The target was a YCII-related domain-containing protein.

Target sequence: MAKEIILYNLRADVKEEDYVKWCASYKGPLLLSLPGAKSFTLVKMMGGITGNGQKGTSPGPTGSPYQFIGIMDTTGLEEWGKAHETKAFKEEFFPQWFSKWVADFYVLGGVEVYYGEKK

Starting minibinder sequence: GFYVFTQDEFTNFVDLQFRYMGGDTSDEVKSRLKRLMKENAHPADDEAAVAAARDGPNRKFRVPAESVLQPQ

This is the structural model for those sequences.
Amino acid sequence: MAKEIILYNLRADVKEEDYVKWCASYKGPLLLSLPGAKSFTLVKMMGGITGNGQKGTSPGPTGSPYQFIGIMDTTGLEEWGKAHETKAFKEEFFPQWFSKWVADFYVLGGVEVYYGEKK
Amino acid sequence: GFYVFTQDEFTNFVDLQFRYMGGDTSDEVKSRLKRLMKENAHPADDEAAVAAARDGPNRKFRVPAESVLQPQ
């Protein structure tokens, strides 16, 4: 199972409530319609604690450097990579997300190397 | 240094990076990725390129070179 994880902050001129509504009605369904999408989780960060290494640069009001984490479970990084060139993503979703909603973000790609559930 | 991408170039960059990370190290993927990076590369002290990546409706993406995989 491969994952795309995006860490990001909203623009100062938008309301978080409006963004969450937009995600539920537009972003989520659109992304889940793309080839390679398996599931999508939007996480609102409630706080953060930095450790050894780089200093926190701009923590939100909760101490987290990012307000949100988006997690896409995918069929694979190659297939999900190609989804970024689809018309729905490149011409419809991404310009709205980038222009209206997001201030800064970090895109991570990875593979699940362990999965466990509590029985 | 760093790269500066338009929105279209950035989505293409993410696609190619994910393909490469996912194991597609074909000459096609590598050459497309190298060309995109070379055409948009800037030295670290390029203040005009930093300014061009500032906020606004037509802002561009500034990506530090050390933050991404370099295709071989």

All structures and effects on binding below were computational predictions, presumably reasonable guesses but never measured.

According to the prediction, p.Val14Met made the binder no better or worse at holding the target than the template (the best design so far, initially the starting sequence). In binder helix 1, Val14 had rested against target His84, and the longer methionine also reached Phe89, Phe94 and Val107. Binder Phe18, however, lost touch with target His84 and Leu108, so gains and losses may have cancelled. Valine was retained.

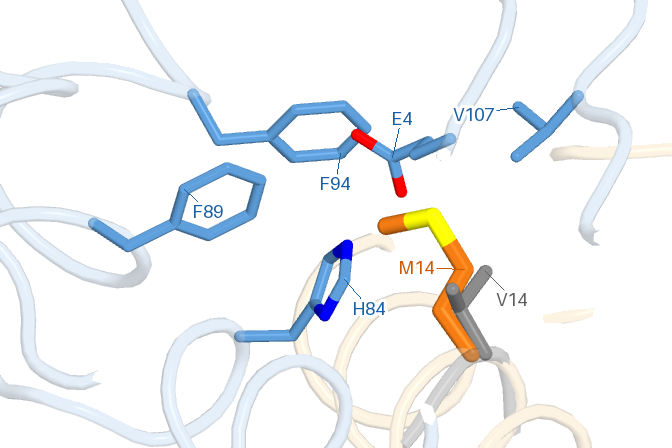
Replacement p.Val14Met, with the old side chain in gray, the new one in orange, and target His84, Phe89, Phe94 and Val107 in blue. In every panel, a dashed line is a polar contact in that particular model; the discussion ignores those that don't recur across predictions.

When p.Thr11Glu was introduced into the template, predicted binding weakened. Thr11, in binder helix 1, had nestled among target Phe89, Lys90 and Phe94. The variant could not be placed reliably on the target, but a carboxylate beside aromatic rings plausibly cost more than the nearby lysine could repay. Threonine stayed.

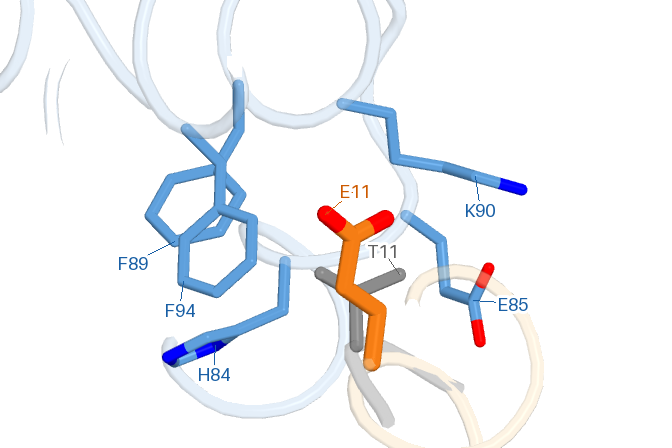
Replacement p.Thr11Glu with target Glu85, Phe89, Lys90 and Phe94.

The binder was next modified through p.Arg19Trp, and its predicted affinity fell. Arg19 of binder helix 1 had lain against target Glu78 and Lys82, close to the lysine's like charge. Tryptophan removed that charge but left the binding geometry uncertain. A flexible, polar side chain probably suited this charged surface better than a rigid indole, and arginine was kept.

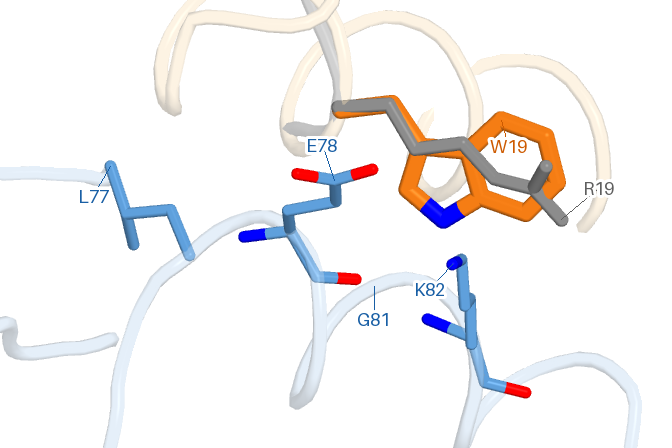
Replacement p.Arg19Trp with target Leu77, Glu78, Gly81 and Lys82.

Assessed with p.Phe18Gln, the binder was predicted to underperform the template by a wide margin. From helix 1, binder Phe18 had filled a site lined by target Glu4, Leu77, Trp80, Gly81, His84, Val107, Leu108 and Gly109. No dependable complex emerged with glutamine, whose polar amide was presumably a poor substitute for a broad hydrophobic ring. The design was dropped.

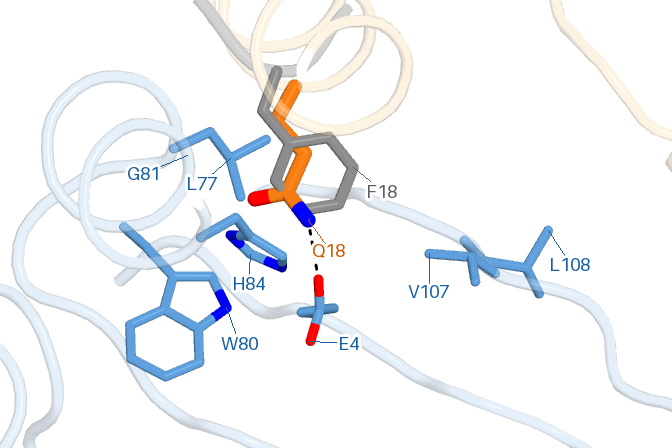
Replacement p.Phe18Gln with target Leu77, Trp80, His84 and Val107.

The prediction for p.Gln7Lys was a binder worse at holding the target. Gln7, in binder helix 1, had leaned on target Phe94 and Phe98. The lysine design had no trustworthy placement, though a full charge may have been less welcome beside these rings than a neutral amide. The template was unchanged.

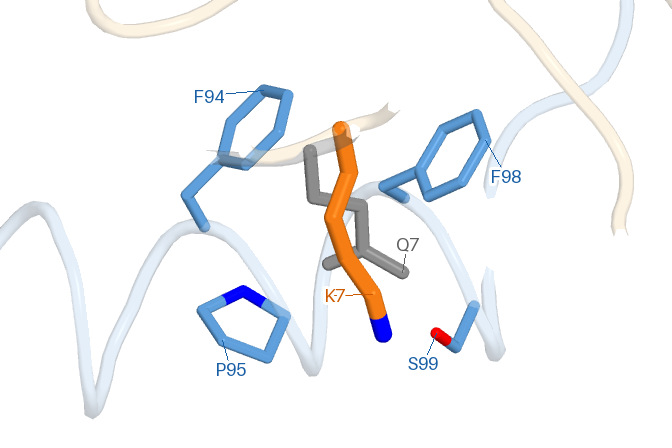
Replacement p.Gln7Lys with target Phe94, Pro95, Phe98 and Ser99.

With p.Phe18Lys introduced into the template, computed binding was greatly weakened, and the complex was poorly defined. Lysine offered a hydrocarbon stem, but occupying the ring's place near target Leu77, Trp80 and Val107 would probably have meant stripping water from its charged tip. Together with the glutamine result, this suggested a need for nonpolar bulk, and binder Phe18 remained.

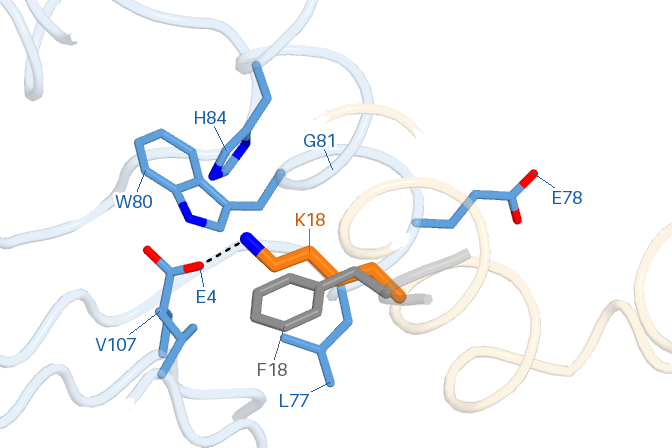
Replacement p.Phe18Lys with target Leu77, Glu78, Trp80 and Val107.

Modifying the binder through p.Arg59Lys made its expected affinity fall sharply. From a binder loop, Arg59 had lain on target Phe98 and hydrogen-bonded to the backbone of Phe98, Val102 and Ala103, despite the like charge of target Arg11 nearby. The lysine design gave no reliable geometry and was discarded. It may have kept the repulsion while losing the guanidinium group's ability to bridge backbone carbonyls.

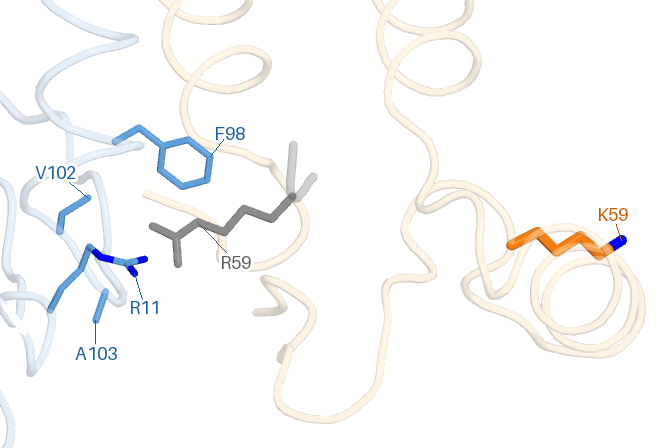
Replacement p.Arg59Lys, overlaid on the template's pose, with target Arg11, Phe98, Val102 and Ala103.

On assessment, the p.Arg19Tyr design underperformed the template in predicted binding. What became of the arginine's contacts with target Glu78 and Lys82 was unclear, because the variant's position was uncertain. Tyrosine was set aside as tryptophan had been, supporting the inference that aromatic rings were ill matched to this charged stretch of target helix.

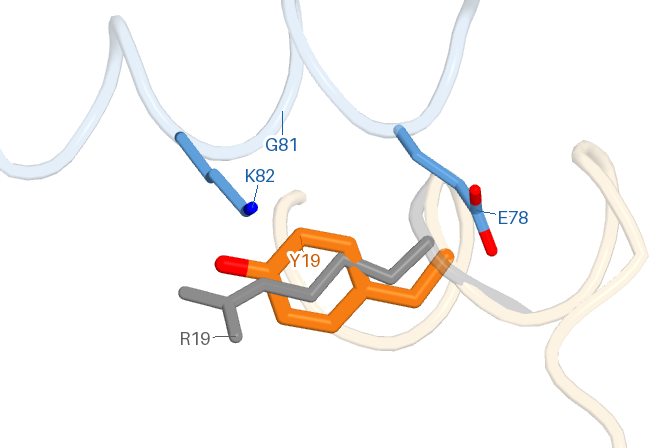
Replacement p.Arg19Tyr with target Glu78, Gly81 and Lys82.

As modelled, p.Asn12Arg made the binder neither better nor worse at holding the target. Asn12, in binder helix 1, had hydrogen-bonded to target Glu85 through both backbone and side chain. Arginine kept the backbone bond and formed a salt bridge with Glu85, but also brought positive charge close to target Lys90. Attraction and repulsion possibly balanced, and the replacement was not adopted.

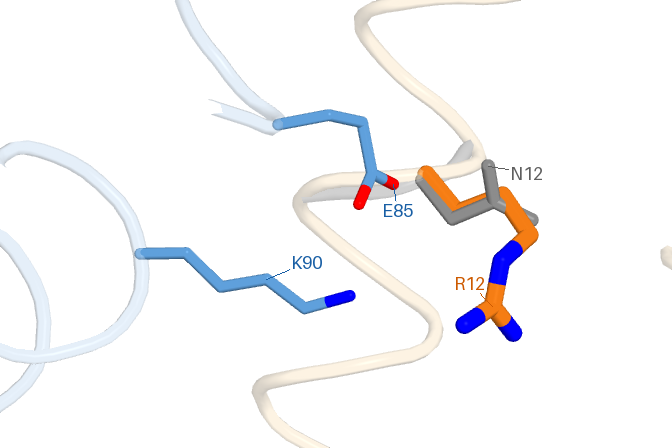
Replacement p.Asn12Arg with target Glu85 and Lys90.

When p.Gly22Phe was placed in the template, modelled binding was weakened. Gly22 of binder helix 1 had only grazed target Leu77. A large ring might have extended that contact, but no convincing bound arrangement was obtained, perhaps because there was too little room for it. Glycine was retained.

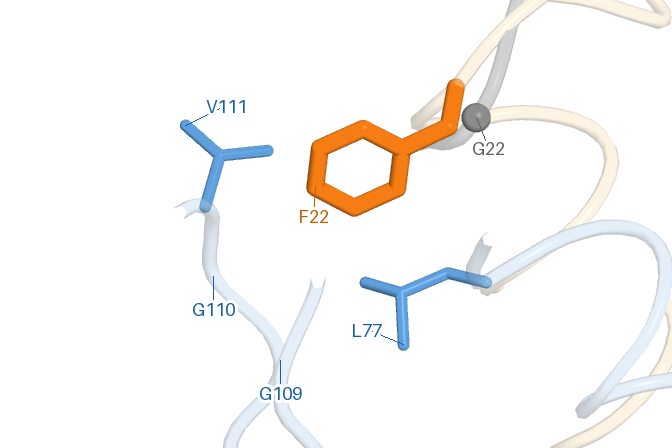
Replacement p.Gly22Phe with target Leu77, Gly109, Gly110 and Val111.

After modification through p.Asn12Lys, the binder's predicted affinity held steady. Lysine preserved the backbone hydrogen bond to target Glu85 and gave up the asparagine's side-chain contacts, while binder Thr11 gained a hydrogen bond to that glutamate. Since asparagine, arginine and lysine fared alike, the side chain here seemed to matter little. The template kept Asn12.

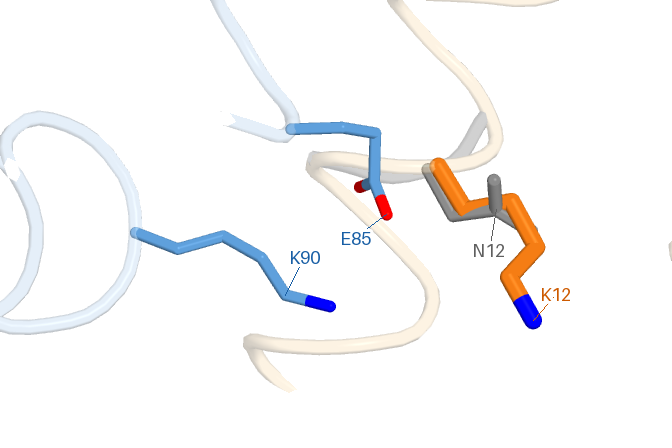
Replacement p.Asn12Lys with target Glu85 and Lys90.

The p.Phe61Leu design was assessed and fell far short of the template in the prediction. Phe61, on binder strand 2, had sat against target Phe94, Phe98 and Phe105. Leucine was still hydrophobic, yet the binder could not be positioned with confidence. Its shape may have fitted this aromatic cluster poorly in this template, and it was not carried forward.

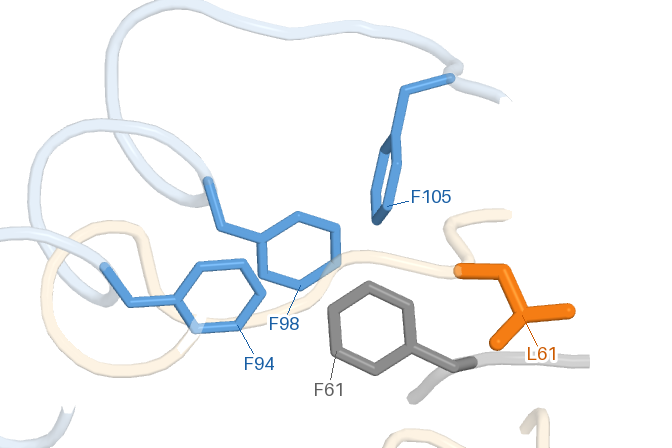
Replacement p.Phe61Leu, overlaid on the template's pose, with target Phe94, Phe98 and Phe105.

According to the prediction, p.Asp15Ser made the binder better at holding the target. Asp15, in binder helix 1, had hydrogen-bonded to the backbone of target Lys82 but held its negative charge near Glu85. Serine hydrogen-bonded to Glu85 itself and to the backbone of target Gly81, so relief of repulsion was a likely cause. Salt bridges also appeared from binder Asp8 to target Lys90 and from binder Arg19 to target Glu85, and binder Thr11 gained a hydrogen bond to Lys90. This design became the template.

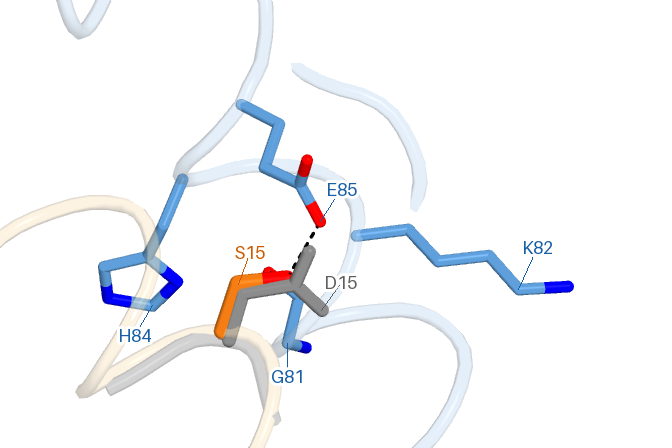
Replacement p.Asp15Ser with target Gly81, Lys82, His84 and Glu85.

When p.Arg59Leu was introduced into the Ser15 template, predicted binding was essentially unchanged. Leucine still touched target Phe98, but lost both the hydrogen bonds to the target backbone and the like-charge approach to target Arg11. These losses may have offset each other, whereas lysine had kept the charge, although the differing templates limited that comparison. Arginine stayed.

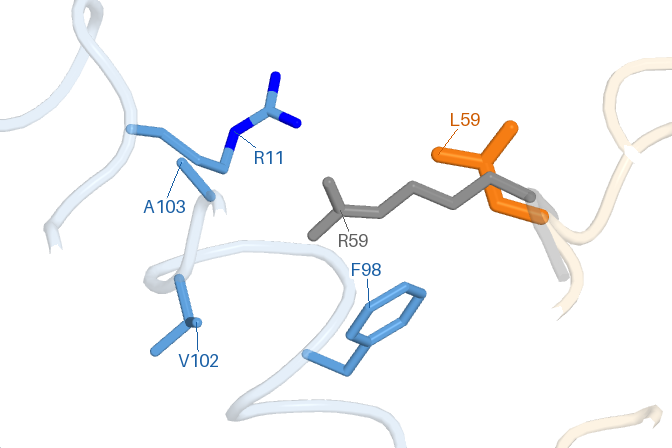
Replacement p.Arg59Leu with target Arg11, Phe98, Val102 and Ala103.

The same binder loop was modified through p.Arg59Tyr, and computed affinity held steady. Like leucine, tyrosine retained only the contact with target Phe98. The arginine's bonds to the target backbone thus appeared dispensable in this template when an uncharged side chain covered that ring. The replacement was not taken up.

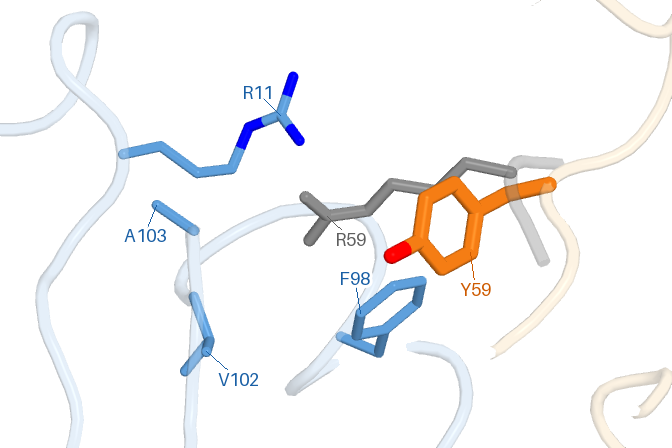
Replacement p.Arg59Tyr with target Arg11, Phe98, Val102 and Ala103.

Assessed with p.Gln7Ala, the binder was predicted to perform like the template. Alanine still met target Phe94 but no longer reached Phe98. Elsewhere, binder Asp55 gained a salt bridge with target Arg11, and binder Met21 lost contact with target Gly109. The position seemed to tolerate a small neutral residue, in contrast to the lysine tried in the earlier template. Glutamine was kept.

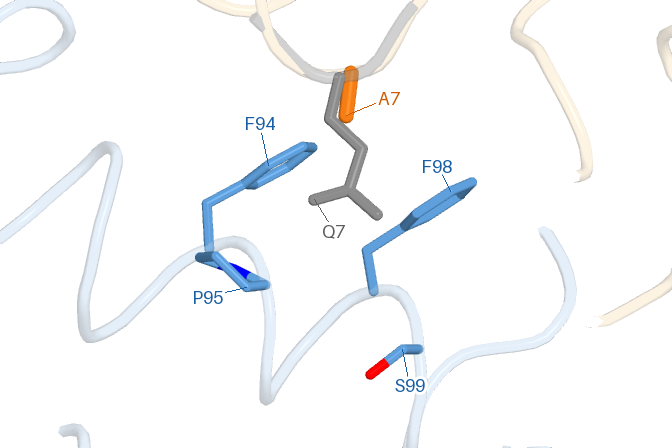
Replacement p.Gln7Ala with target Phe94, Pro95, Phe98 and Ser99.

In the prediction, p.Ser15Arg made the binder much worse at holding the target. Serine had bonded to target Glu85 and the Gly81 backbone, while arginine yielded no credible complex. Although its charge complemented Glu85, it was probably too large for a position so near the target helix. Serine remained in the template.

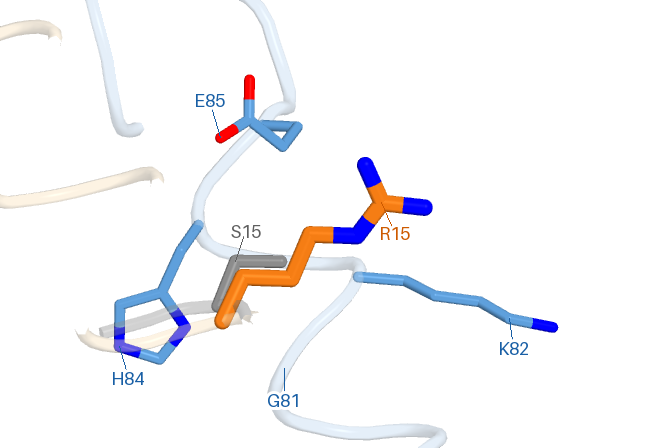
Replacement p.Ser15Arg with target Gly81, Lys82, His84 and Glu85.

Introducing p.Thr11Leu into the template weakened predicted binding. Leucine lay against target Phe89, Lys90 and Phe94, but lacked the hydroxyl for threonine's hydrogen bond to Lys90. Binder Asp8 and Asn12 also lost their polar links to that lysine. With glutamate disfavored earlier, the site appeared to suit a small, neutral hydrogen-bonding residue, and threonine was retained.

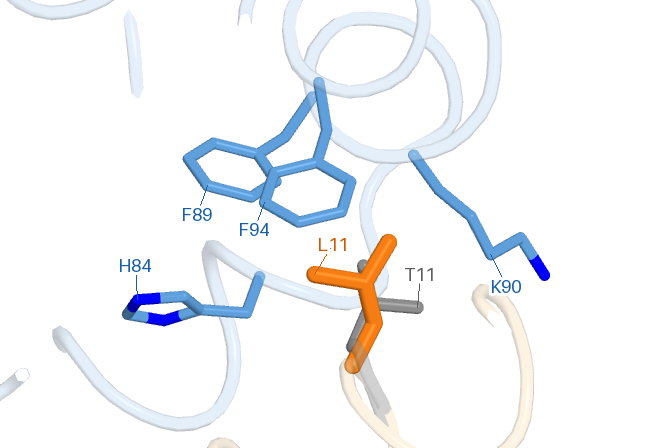
Replacement p.Thr11Leu with target His84, Phe89, Lys90 and Phe94.

The binder was modified through p.Phe61Ile, and its predicted affinity rose greatly. Isoleucine stayed against target Phe98 and Phe105 but gave up Phe94. Meanwhile, binder Gln7 gained a hydrogen bond to target Ser99, and binder Asp55 a salt bridge with target Arg11. Being beta-branched, isoleucine favors strands more than leucine does, and it may have let the neighboring parts settle closer. The contacts alone did not explain the gulf between these isomers, and leucine had been tried only alongside binder Asp15. The replacement was kept.

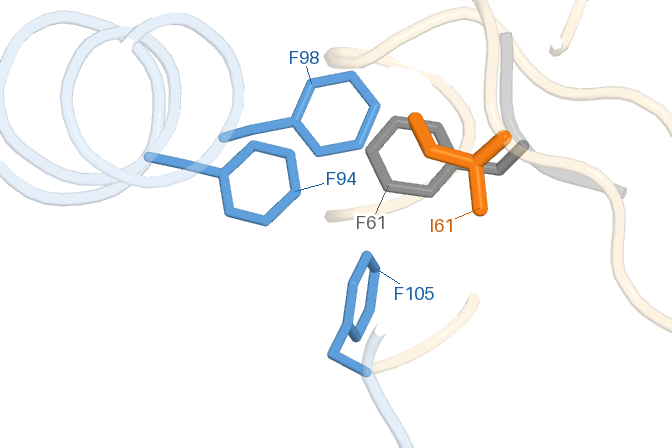
Replacement p.Phe61Ile with target Phe94, Phe98 and Phe105.

The best design overall carried p.Asp15Ser and p.Phe61Ile. It was predicted to bind far better than the starting sequence, with a confidently modelled interface.

Final minibinder sequence: GFYVFTQDEFTNFVSLQFRYMGGDTSDEVKSRLKRLMKENAHPADDEAAVAAARDGPNRKIRVPAESVLQPQ

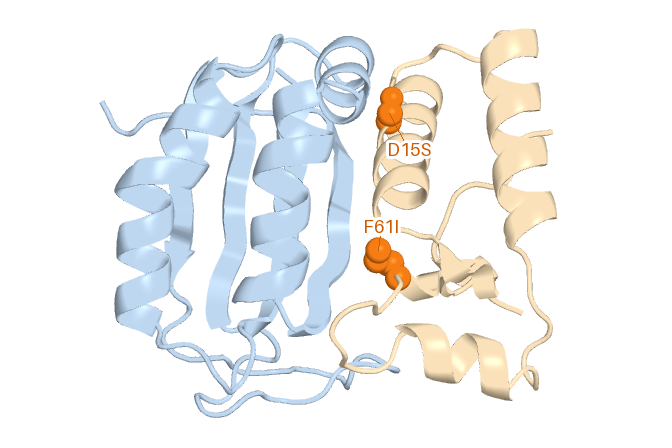
The whole final complex, with the target in pale blue, the binder in pale orange, and the p.Asp15Ser and p.Phe61Ile side chains as orange spheres.

Taken together, the predictions favored a binder that covered two hydrophobic areas of the target. One, around target Leu77, Trp80 and Val107, called for nonpolar bulk at binder position 18, supplied by phenylalanine. The other, formed by target Phe94, Phe98 and Phe105, was best served by isoleucine at binder position 61, accompanied by binder Phe10, which was never varied. At its edge, binder position 7 accepted neutral glutamine or alanine, and position 59 accepted arginine or an uncharged leucine or tyrosine.

Around target Glu85 and Lys90, the predictions favored small hydroxyl-bearing residues, namely binder Ser15 and Thr11. Complementary charges surrounded them in the final model, with binder Asp8 paired to Lys90 and binder Arg19 and Arg32 to Glu85. Binder positions 12 and 14 tolerated the longer side chains tried, without predicted gain. The binder choices the predictions argued against were polar or charged residues at 18, negative charge or a bulky arginine at 15, glutamate or leucine at 11, lysine at 7 or 59, aromatic rings at 19 or 22, and, at least alongside Asp15, leucine at 61.